A site that mixes exposed hydrophobic side chains with acidic ones poses a double problem: a binder must cover the nonpolar surface without stripping water from charges that it cannot satisfy. Here the site lay on a bacterial SH3 domain from Lachnospiraceae, and the binder was an antibody Fv. All structures, and all gains, losses and neutral effects, were computed estimates rather than measurements.

Target sequence: MSEERKENQSVQTAASDTKNENIKILGVIESCGYLRVRKEPNKEADVIATIPVGTMVELVNDEVIDGFYAVHIEAGDGYCMADYIHITYPEKE

Starting design: VH: QVQLVQSGAEVKKPGSSVKVSCKASGGSFSIFAIHWVRQAPGQGLEWIGRILALLDSTNYNQKFKGRATITADKSTSTAYMELSSLRSEDTAVYYCAKSGDPSSLYFDYWGQGTLVTVSS VL: QIQLTQSPSSLSASVGDRVTITCSASSSFNPLYWYQQKPGKAPKAWIYYTSKLQSGVPSRFSGSGSGTDYTLTISSLQPEDFATYYCQQQYGLLATFGGGTKVEIK

Predicted structure:
């Protein structure tokens, strides 16, 4: 059975390997207990998720749009207020 | 390819402590969230807690607060889970697992498991 | 605290049957995941974000759900699908597993 790939442990690979192939920009959640992820880059937009302090979120890029960063989450891309994100570029493996 | 390799089986007496290790390779350990999950014989999965090494950030299942301590050593890419005041009901296979994204708790890689047996 | 009620706790079915496993959450709108575990082995990631199949998972598996009710479905059960399936929900940085459903082949 070739596969691969085996094995791709692939089980592991569907979502995470795709991300591992790209340069990642990570935002540390700070200065709040929970950070809202909004559908649009404004304070009135629907909240689609929250991210608690104690973790990080992947940014789409480091551009600020109306005071927000665009972020990647499992629920789909959204926007977080830049004031509560500290960008980090982790050392490679 | 991420791999998680755990320490070997342990036999413990009630009232003692156990510390299980989980060594990661094949990725950037500091941004992994390493989780601990146990499974008593014939029973289901039970989440114990997690650590994100870069932030030294931990969260625990309330059931284990006060008894479980999860730590990480970035220099050796190793996470540890220590469980104190052991009882017979703590007999289980203890797994470490990794989430893919830092904010996700979807466990895409699992260690092989460590059997901890607590008996008089 | 989040509770997950998984049912049935076990089931027995024939090869080719359609099998449905349910998971009822006490809280809605949180990510839900599924794992497959065979005896003596670590669990394997199976379905993430309710309905997305992990790489390598056969297309006969599907996940769905809305609100507090979620399902894992096997459209045509195969002998290799004998396993225990667990749902798991994320709430913030906390995880809770369902009690598991053991699937046995007749």
């Amino acid at each position: 059975m070739s596969e691969e790939r085996k094995e791709n442990q692939s089980v592991q690979t569907a979502a995470s390997d795709t991300k591992n192939e790209n340069i990642k920009i990570l935002g540390v959640i700070e200065s709040c207990g929970y950070l809202r992820v909004r559908k649009e880059p404004n304070k009135e937009a629907d909240v689609i998720a929250t991210i608690p302090v104690g973790t990080m979120v992947e940014l789409v890029n480091d551009e600020v749009i109306d005071g927000f960063y665009a972020v990647h989450i499992e629920a789909g891309d959204g926007y977080c207020m830049a004031d509560y994100i500290h960008i980090t570029y982790p050392e490679k493996e | 390819q991420v791999q998680l390799v755990q320490s070997g089986a342990e036999v413990k007496k009630p009232g003692s402590s156990v510390k299980v290790s989980c060594k990661a390779s094949g990725g950037s350990f500091s941004i992994f969230a390493i989780h601990w999950v146990r499974q008593a014989p014939g029973q289901g999965l039970e989440w114990i807690g997690r650590i994100l090494a870069l932030l030294d950030s931990t969260n625990y299942n309330q059931k284990f607060k006060g008894r479980a301590t999860i730590t990480a050593d970035k220099s050796t890419s190793t996470a540890y889970m220590e469980l104190s005041s052991l009882r017979s009901e703590d007999t289980a296979v203890y797994y470490c697992a990794k989430s893919g994204d830092p904010s996700s708790l979807y466990f895409d890689y699992w260690g092989q498991g460590t059997l901890v047996t607590v008996s008089s | 605290q989040i509770q997950l009620t998984q049912s049935p706790s076990s089931l027995s079915a024939s090869v080719g049957d359609r099998v449905t496993i349910t998971c009822s959450a006490s809280s809605s709108f949180n990510p839900l995941y599924w794992y497959q575990q065979k005896p003596g082995k670590a669990p394997k990631a199976w379905i993430y974000y309710t309905s997305k199949l992990q790489s390598g998972v056969p297309s006969r598996f599907s996940g769905s759900g809305s609100g507090t009710d979620y399902t894992l479905t096997i459209s045509s059960l195969q002998p290799e699908d004998f396993a225990t399936y667990y749902c798991q929900q994320q709430y913030g940085l906390l995880a809770t597993f369902g009690g598991g459903t053991k699937v046995e082949i007749k």

Residues are numbered sequentially along each chain. Antibody residues carry the prefix VH or VL, and unprefixed residues belong to the target. Each variant was made from the working design, the best one up to that point, and compared with it.

The first replacement, VH L52F, enlarged a CDR-H2 leucine that rested against target T55 and M56. Under this replacement, predicted affinity moved sharply downward. No reliable bound arrangement emerged, possibly because the rigid ring did not fit the space the leucine had occupied.

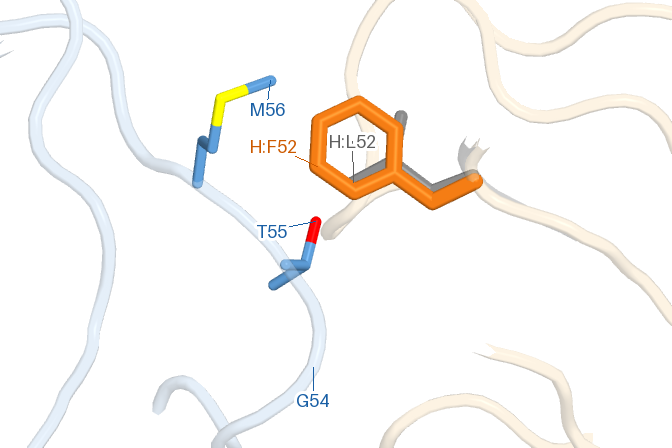
VH L52F is overlaid on the earlier pose, with the old side chain gray, the new one orange, and target G54, T55 and M56 blue. Here and below, any dashes link polar atoms that lie close in one sampled model; the text follows the consensus of the predictions, so the two can differ.

In the same loop, VH L55Y replaced a leucine that touched target V28, T55 and M56. This variant's computed affinity decreased greatly. The complex could not be modelled with confidence, and the largely nonpolar patch may have been unsuited to a bulky ring with a polar tip.

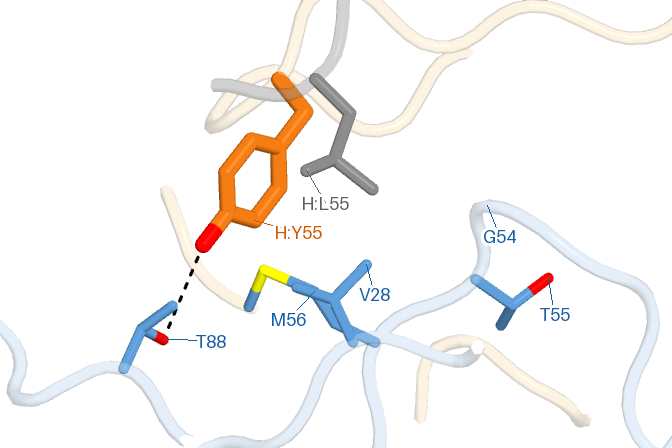
VH L55Y is shown with target V28, T55, M56 and T88.

A smaller ring was placed over that same patch with VH L55H. The predicted outcome for binding was a steep decline. The pose was again uncertain, but histidine and tyrosine together suggested a preference for an aliphatic side chain over a flat, partly polar one.

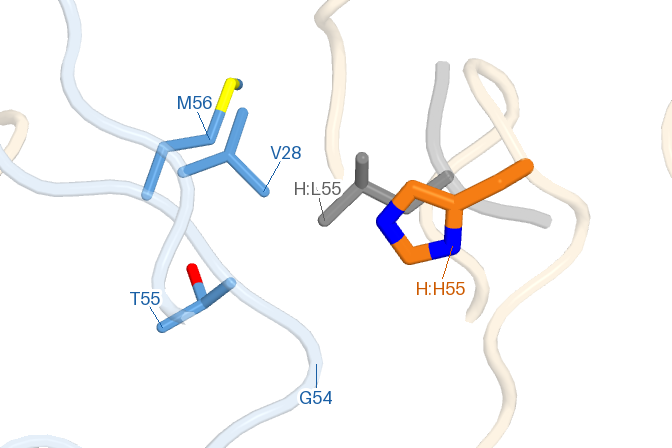
VH L55H is overlaid on the earlier pose beside target V28, T55 and M56.

VH L105F altered a CDR-H3 leucine that had no lasting contact with the target. Judged against the working design, it conferred improved predicted binding and was carried forward. The phenylalanine made no steady contact either, but VH S103 now touched target I51 and formed a backbone-to-backbone hydrogen bond with M56, while VL Y49 bonded to the backbone of I48. Packing was lost between VH I31 and M56, VH L52 and T55, and VH S57 and G54. The ring probably acted indirectly, by adjusting how CDR-H3 sat.

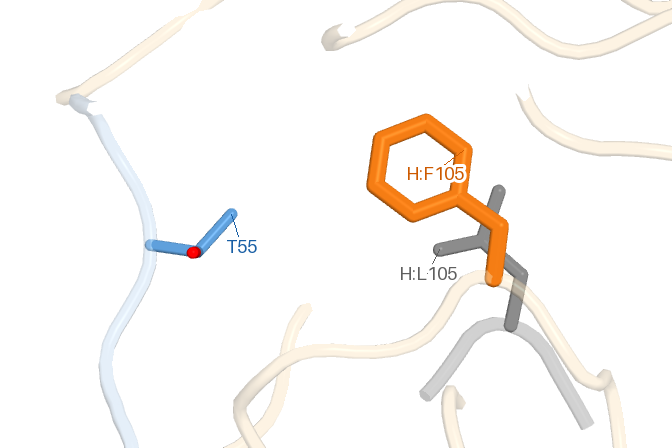
VH L105F is shown with target T55.

VH P102F, which replaced a CDR-H3 proline lying against target M56, was evaluated next, and the prediction was strongly unfavorable. No dependable pose was obtained. Proline restricts the backbone, so the replacement may have loosened the loop as well as crowding the interface.

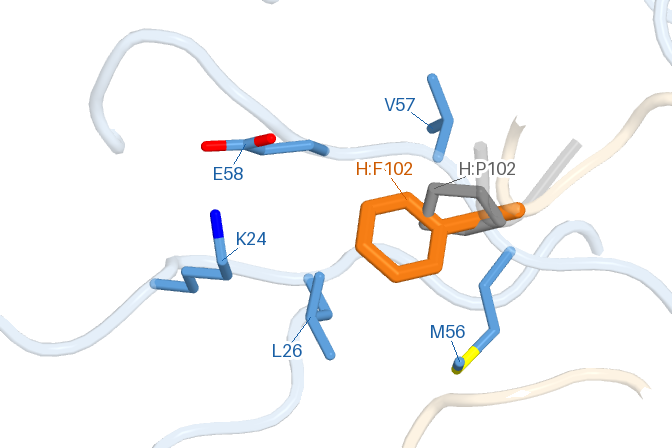
VH P102F is shown with target L26, M56, V57 and E58.

VH S104 lay against target E74 and formed a hydrogen bond with it. With VH S104V applied, binding was expected to be greatly reduced. The antibody could not be placed with confidence. Valine has no hydroxyl, and would plausibly shield the carboxylate from water while offering nothing in return.

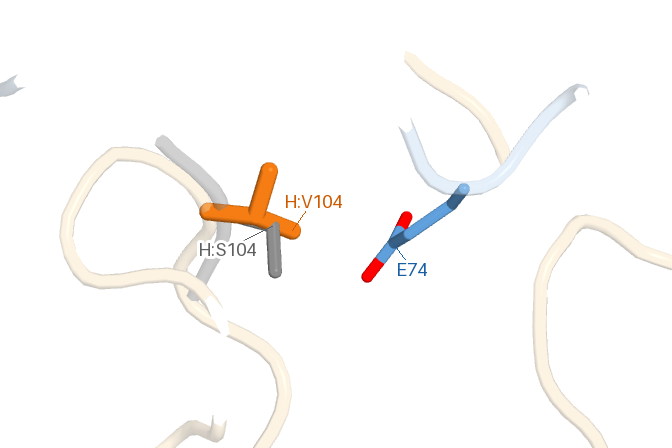
VH S104V is overlaid on the earlier pose beside target E74.

VH S104Y exchanged the same partner of target E74 for a larger hydroxyl-bearing residue. Under this replacement, modelled affinity fell steeply, and the binding mode was unresolved. A hydroxyl alone was apparently insufficient, perhaps because tyrosine holds it much farther from the backbone.

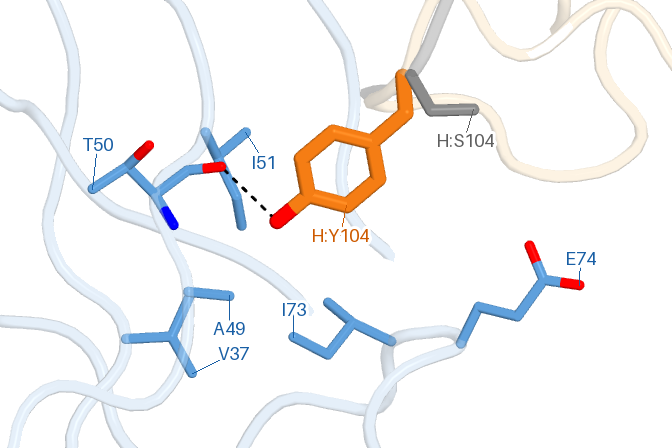
VH S104Y is shown with target I51, I73 and E74.

VH R50T shortened a CDR-H2 arginine that donated a hydrogen bond to the backbone of target G54. The variant's predicted affinity decreased greatly, and no convincing complex was found. Threonine probably could not span the same distance, although the loss of positive charge near an acidic target may also have mattered.

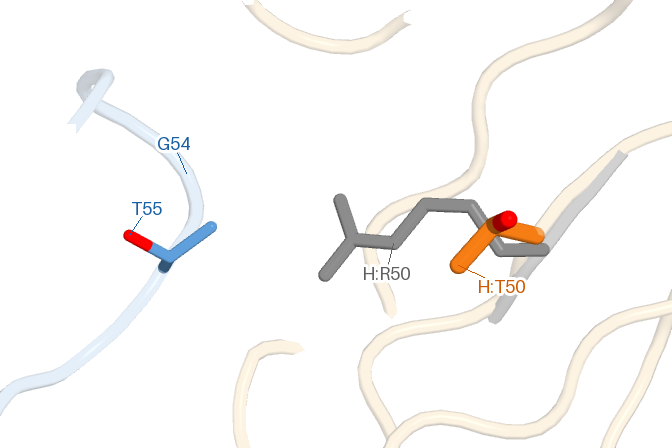
VH R50T is overlaid on the earlier pose beside target G54 and T55.

In CDR-L1, VL Y33F removed the hydroxyl from a tyrosine that both touched target E74 and hydrogen-bonded to it. The computed outcome for binding was a decline. The phenylalanine kept no steady target contact, VH S104 no longer packed against E74, and VL Y49 lost its bond to I48, though VH L52 and VH P102 regained contact with T55. The hydroxyl seemed to be what held this ring against the glutamate.

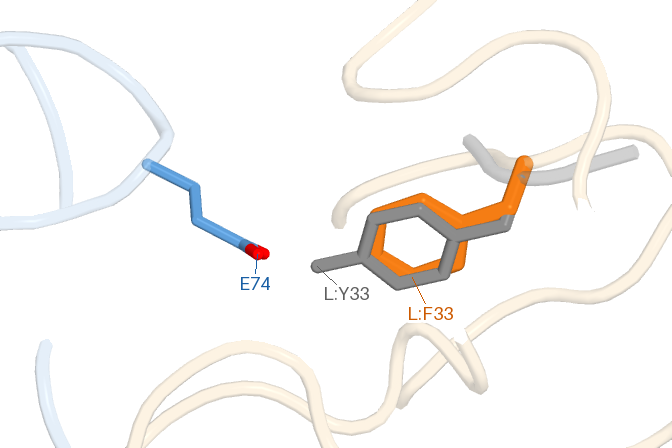
VL Y33F is shown with target E74.

VH P102V put a small branched residue in place of the proline on target M56. Relative to the working design, it conferred diminished predicted binding. Yet valine touched L26, M56 and V57 and made a backbone hydrogen bond to T55, so the contacts did not explain the loss. Both replacements at this position were consistent with a need for proline's backbone restraint.

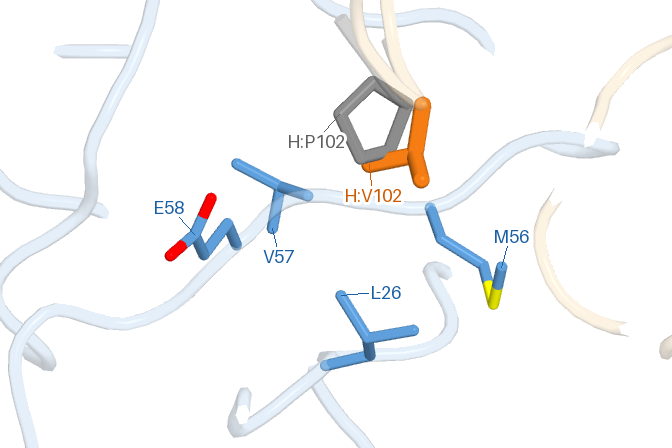
VH P102V is shown with target L26, M56, V57 and E58.

VL Y48P changed a framework tyrosine that only grazed target E74. Its predicted effect on binding was unfavorable. Proline also grazed E74, but VH S104 and VL Y33 lost their hydrogen bonds to that residue, while VH L52 and VH P102 regained contact with T55. The replacement may have disturbed the support for the loops surrounding the glutamate.

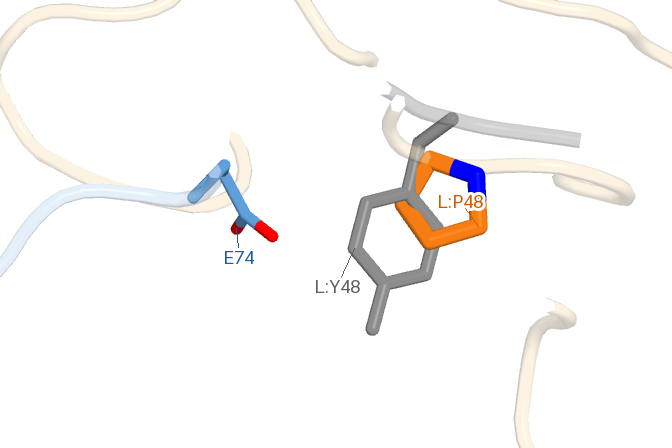
VL Y48P is shown with target E74.

VH L55Y was then tried in the design carrying VH L105F, where the leucine touched target V28 and M56. With tyrosine in place, binding was expected to be greatly reduced. Once more there was no trustworthy pose, suggesting that the altered CDR-H3 had not made this position more tolerant.

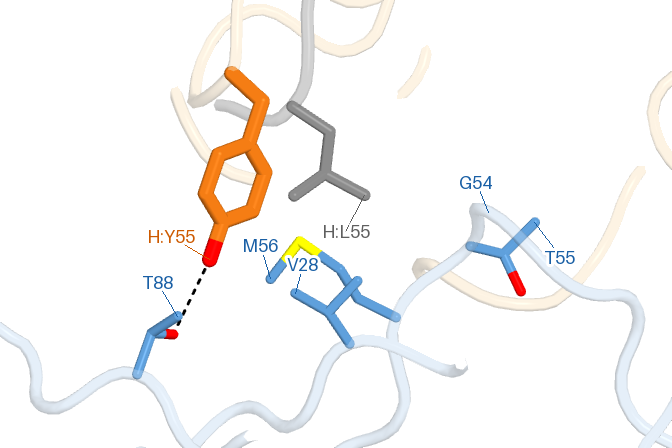
VH L55Y is shown with target V28, G54, T55, M56 and T88.

VL N30G removed a CDR-L1 side chain that had no persistent target contact. Under this replacement, predicted affinity did not move appreciably. Glycine made no steady contact either, as would fit a position contributing little to the interface, and the working design kept its asparagine.

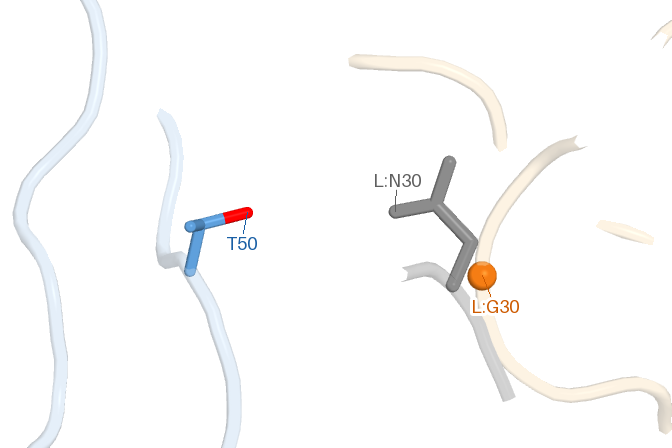
VL N30G is shown with target T50.

VH L54F enlarged a CDR-H2 leucine that lay on target M56. The variant's computed affinity increased, and it became the working design. Phenylalanine retained M56 and reached T88 and P90, while VH L52 recovered its packing against T55 and VH P102 its backbone hydrogen bond to that residue. Unlike VH positions 52 and 55, this one apparently had room for a ring and further surface for it to cover.

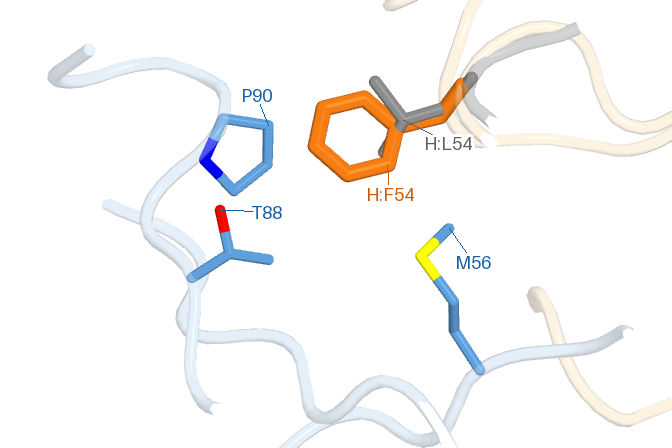
VH L54F is shown with target M56, T88 and P90.

In CDR-H1, VH S28Y replaced a serine that by then hydrogen-bonded to target E91. The predicted outcome for binding was an improvement, and the replacement was kept. Tyrosine lay against E91 and K92, and E93 gained hydrogen bonds from the backbone of VH F29 and from both the backbone and side chain of VH S30. VH S57 lost a bond to the backbone of G54. The broad ring may have helped settle the target's C-terminal tail along the loop.

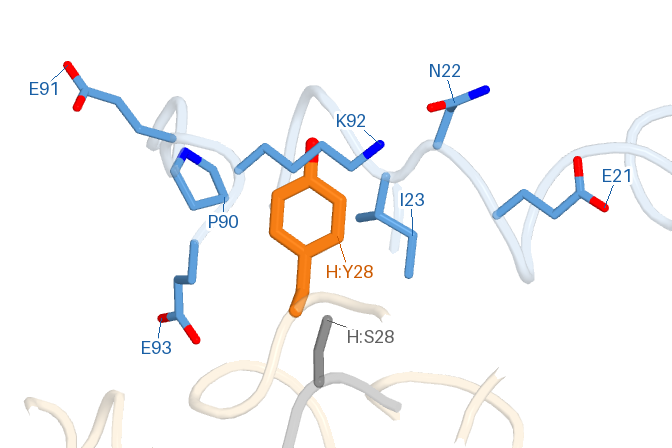
VH S28Y is shown with target P90, E91, K92 and E93.

VH I31F replaced a CDR-H1 isoleucine nestled among target I23, L26, M56 and P90. Judged against the working design, it conferred greatly diminished predicted binding. The ring kept L26 and P90 but exchanged I23 and M56 for K24, I25 and E58. VH S30 also lost its bonds to E93, and VH L55 its contact with G54. Phenylalanine was probably too large for the niche that isoleucine had filled.

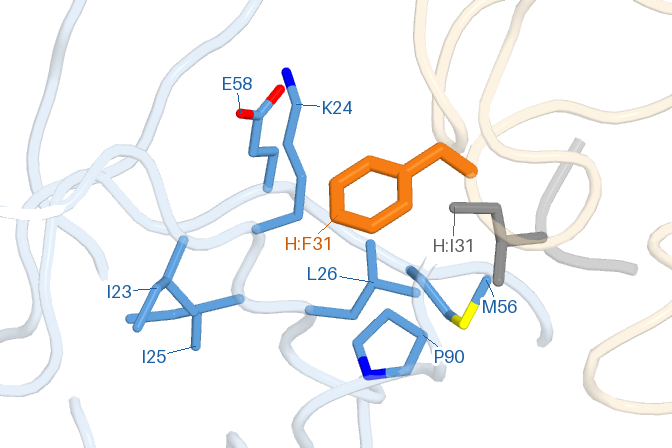
VH I31F is shown with target I23, K24, L26, M56 and P90.

VH D101K reversed the charge of a CDR-H3 aspartate that sat near the likewise negative target E74. When it was evaluated for binding, the prediction was unfavorable. Lysine formed a salt bridge with E58, but the antibody shifted on the target, and that rearrangement may have cost more than the charge pair supplied.

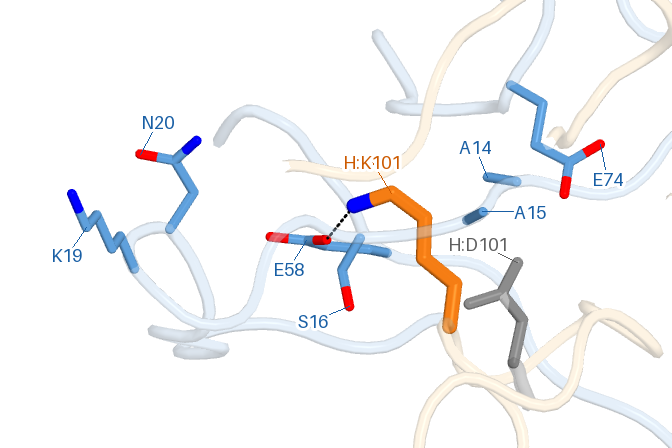
VH D101K is shown with target E58 and E74.

The best design overall was VH S28Y + VH L54F + VH L105F. Its predicted binding was far better than that of the starting design, and its interface was modelled with moderate confidence.

Final design: VH: QVQLVQSGAEVKKPGSSVKVSCKASGGYFSIFAIHWVRQAPGQGLEWIGRILAFLDSTNYNQKFKGRATITADKSTSTAYMELSSLRSEDTAVYYCAKSGDPSSFYFDYWGQGTLVTVSS VL: QIQLTQSPSSLSASVGDRVTITCSASSSFNPLYWYQQKPGKAPKAWIYYTSKLQSGVPSRFSGSGSGTDYTLTISSLQPEDFATYYCQQQYGLLATFGGGTKVEIK

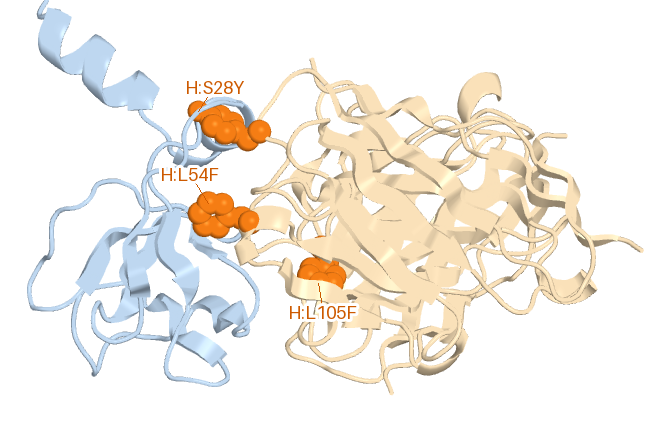
The whole final complex is shown with the target pale blue, the antibody pale orange, and side chains that differ from the start as orange spheres.

For this target, the predictions favored close-fitting nonpolar cover around M56, with aliphatic side chains at VH 31, 52 and 55 and proline at VH 102. They favored aromatic rings at VH 54, reaching toward T88, at VH 28, along the C-terminal tail, and at VH 105, where the effect seemed indirect. Among polar residues, they preferred the short VH S104 and the hydroxyl-bearing VL Y33 as partners for E74, together with arginine at VH 50. They argued against rings at VH 31, 52 and 55, phenylalanine or valine at VH 102, a larger residue at VH 104, proline at VL 48, and lysine at VH 101, even though that lysine relieved an apparent charge repulsion.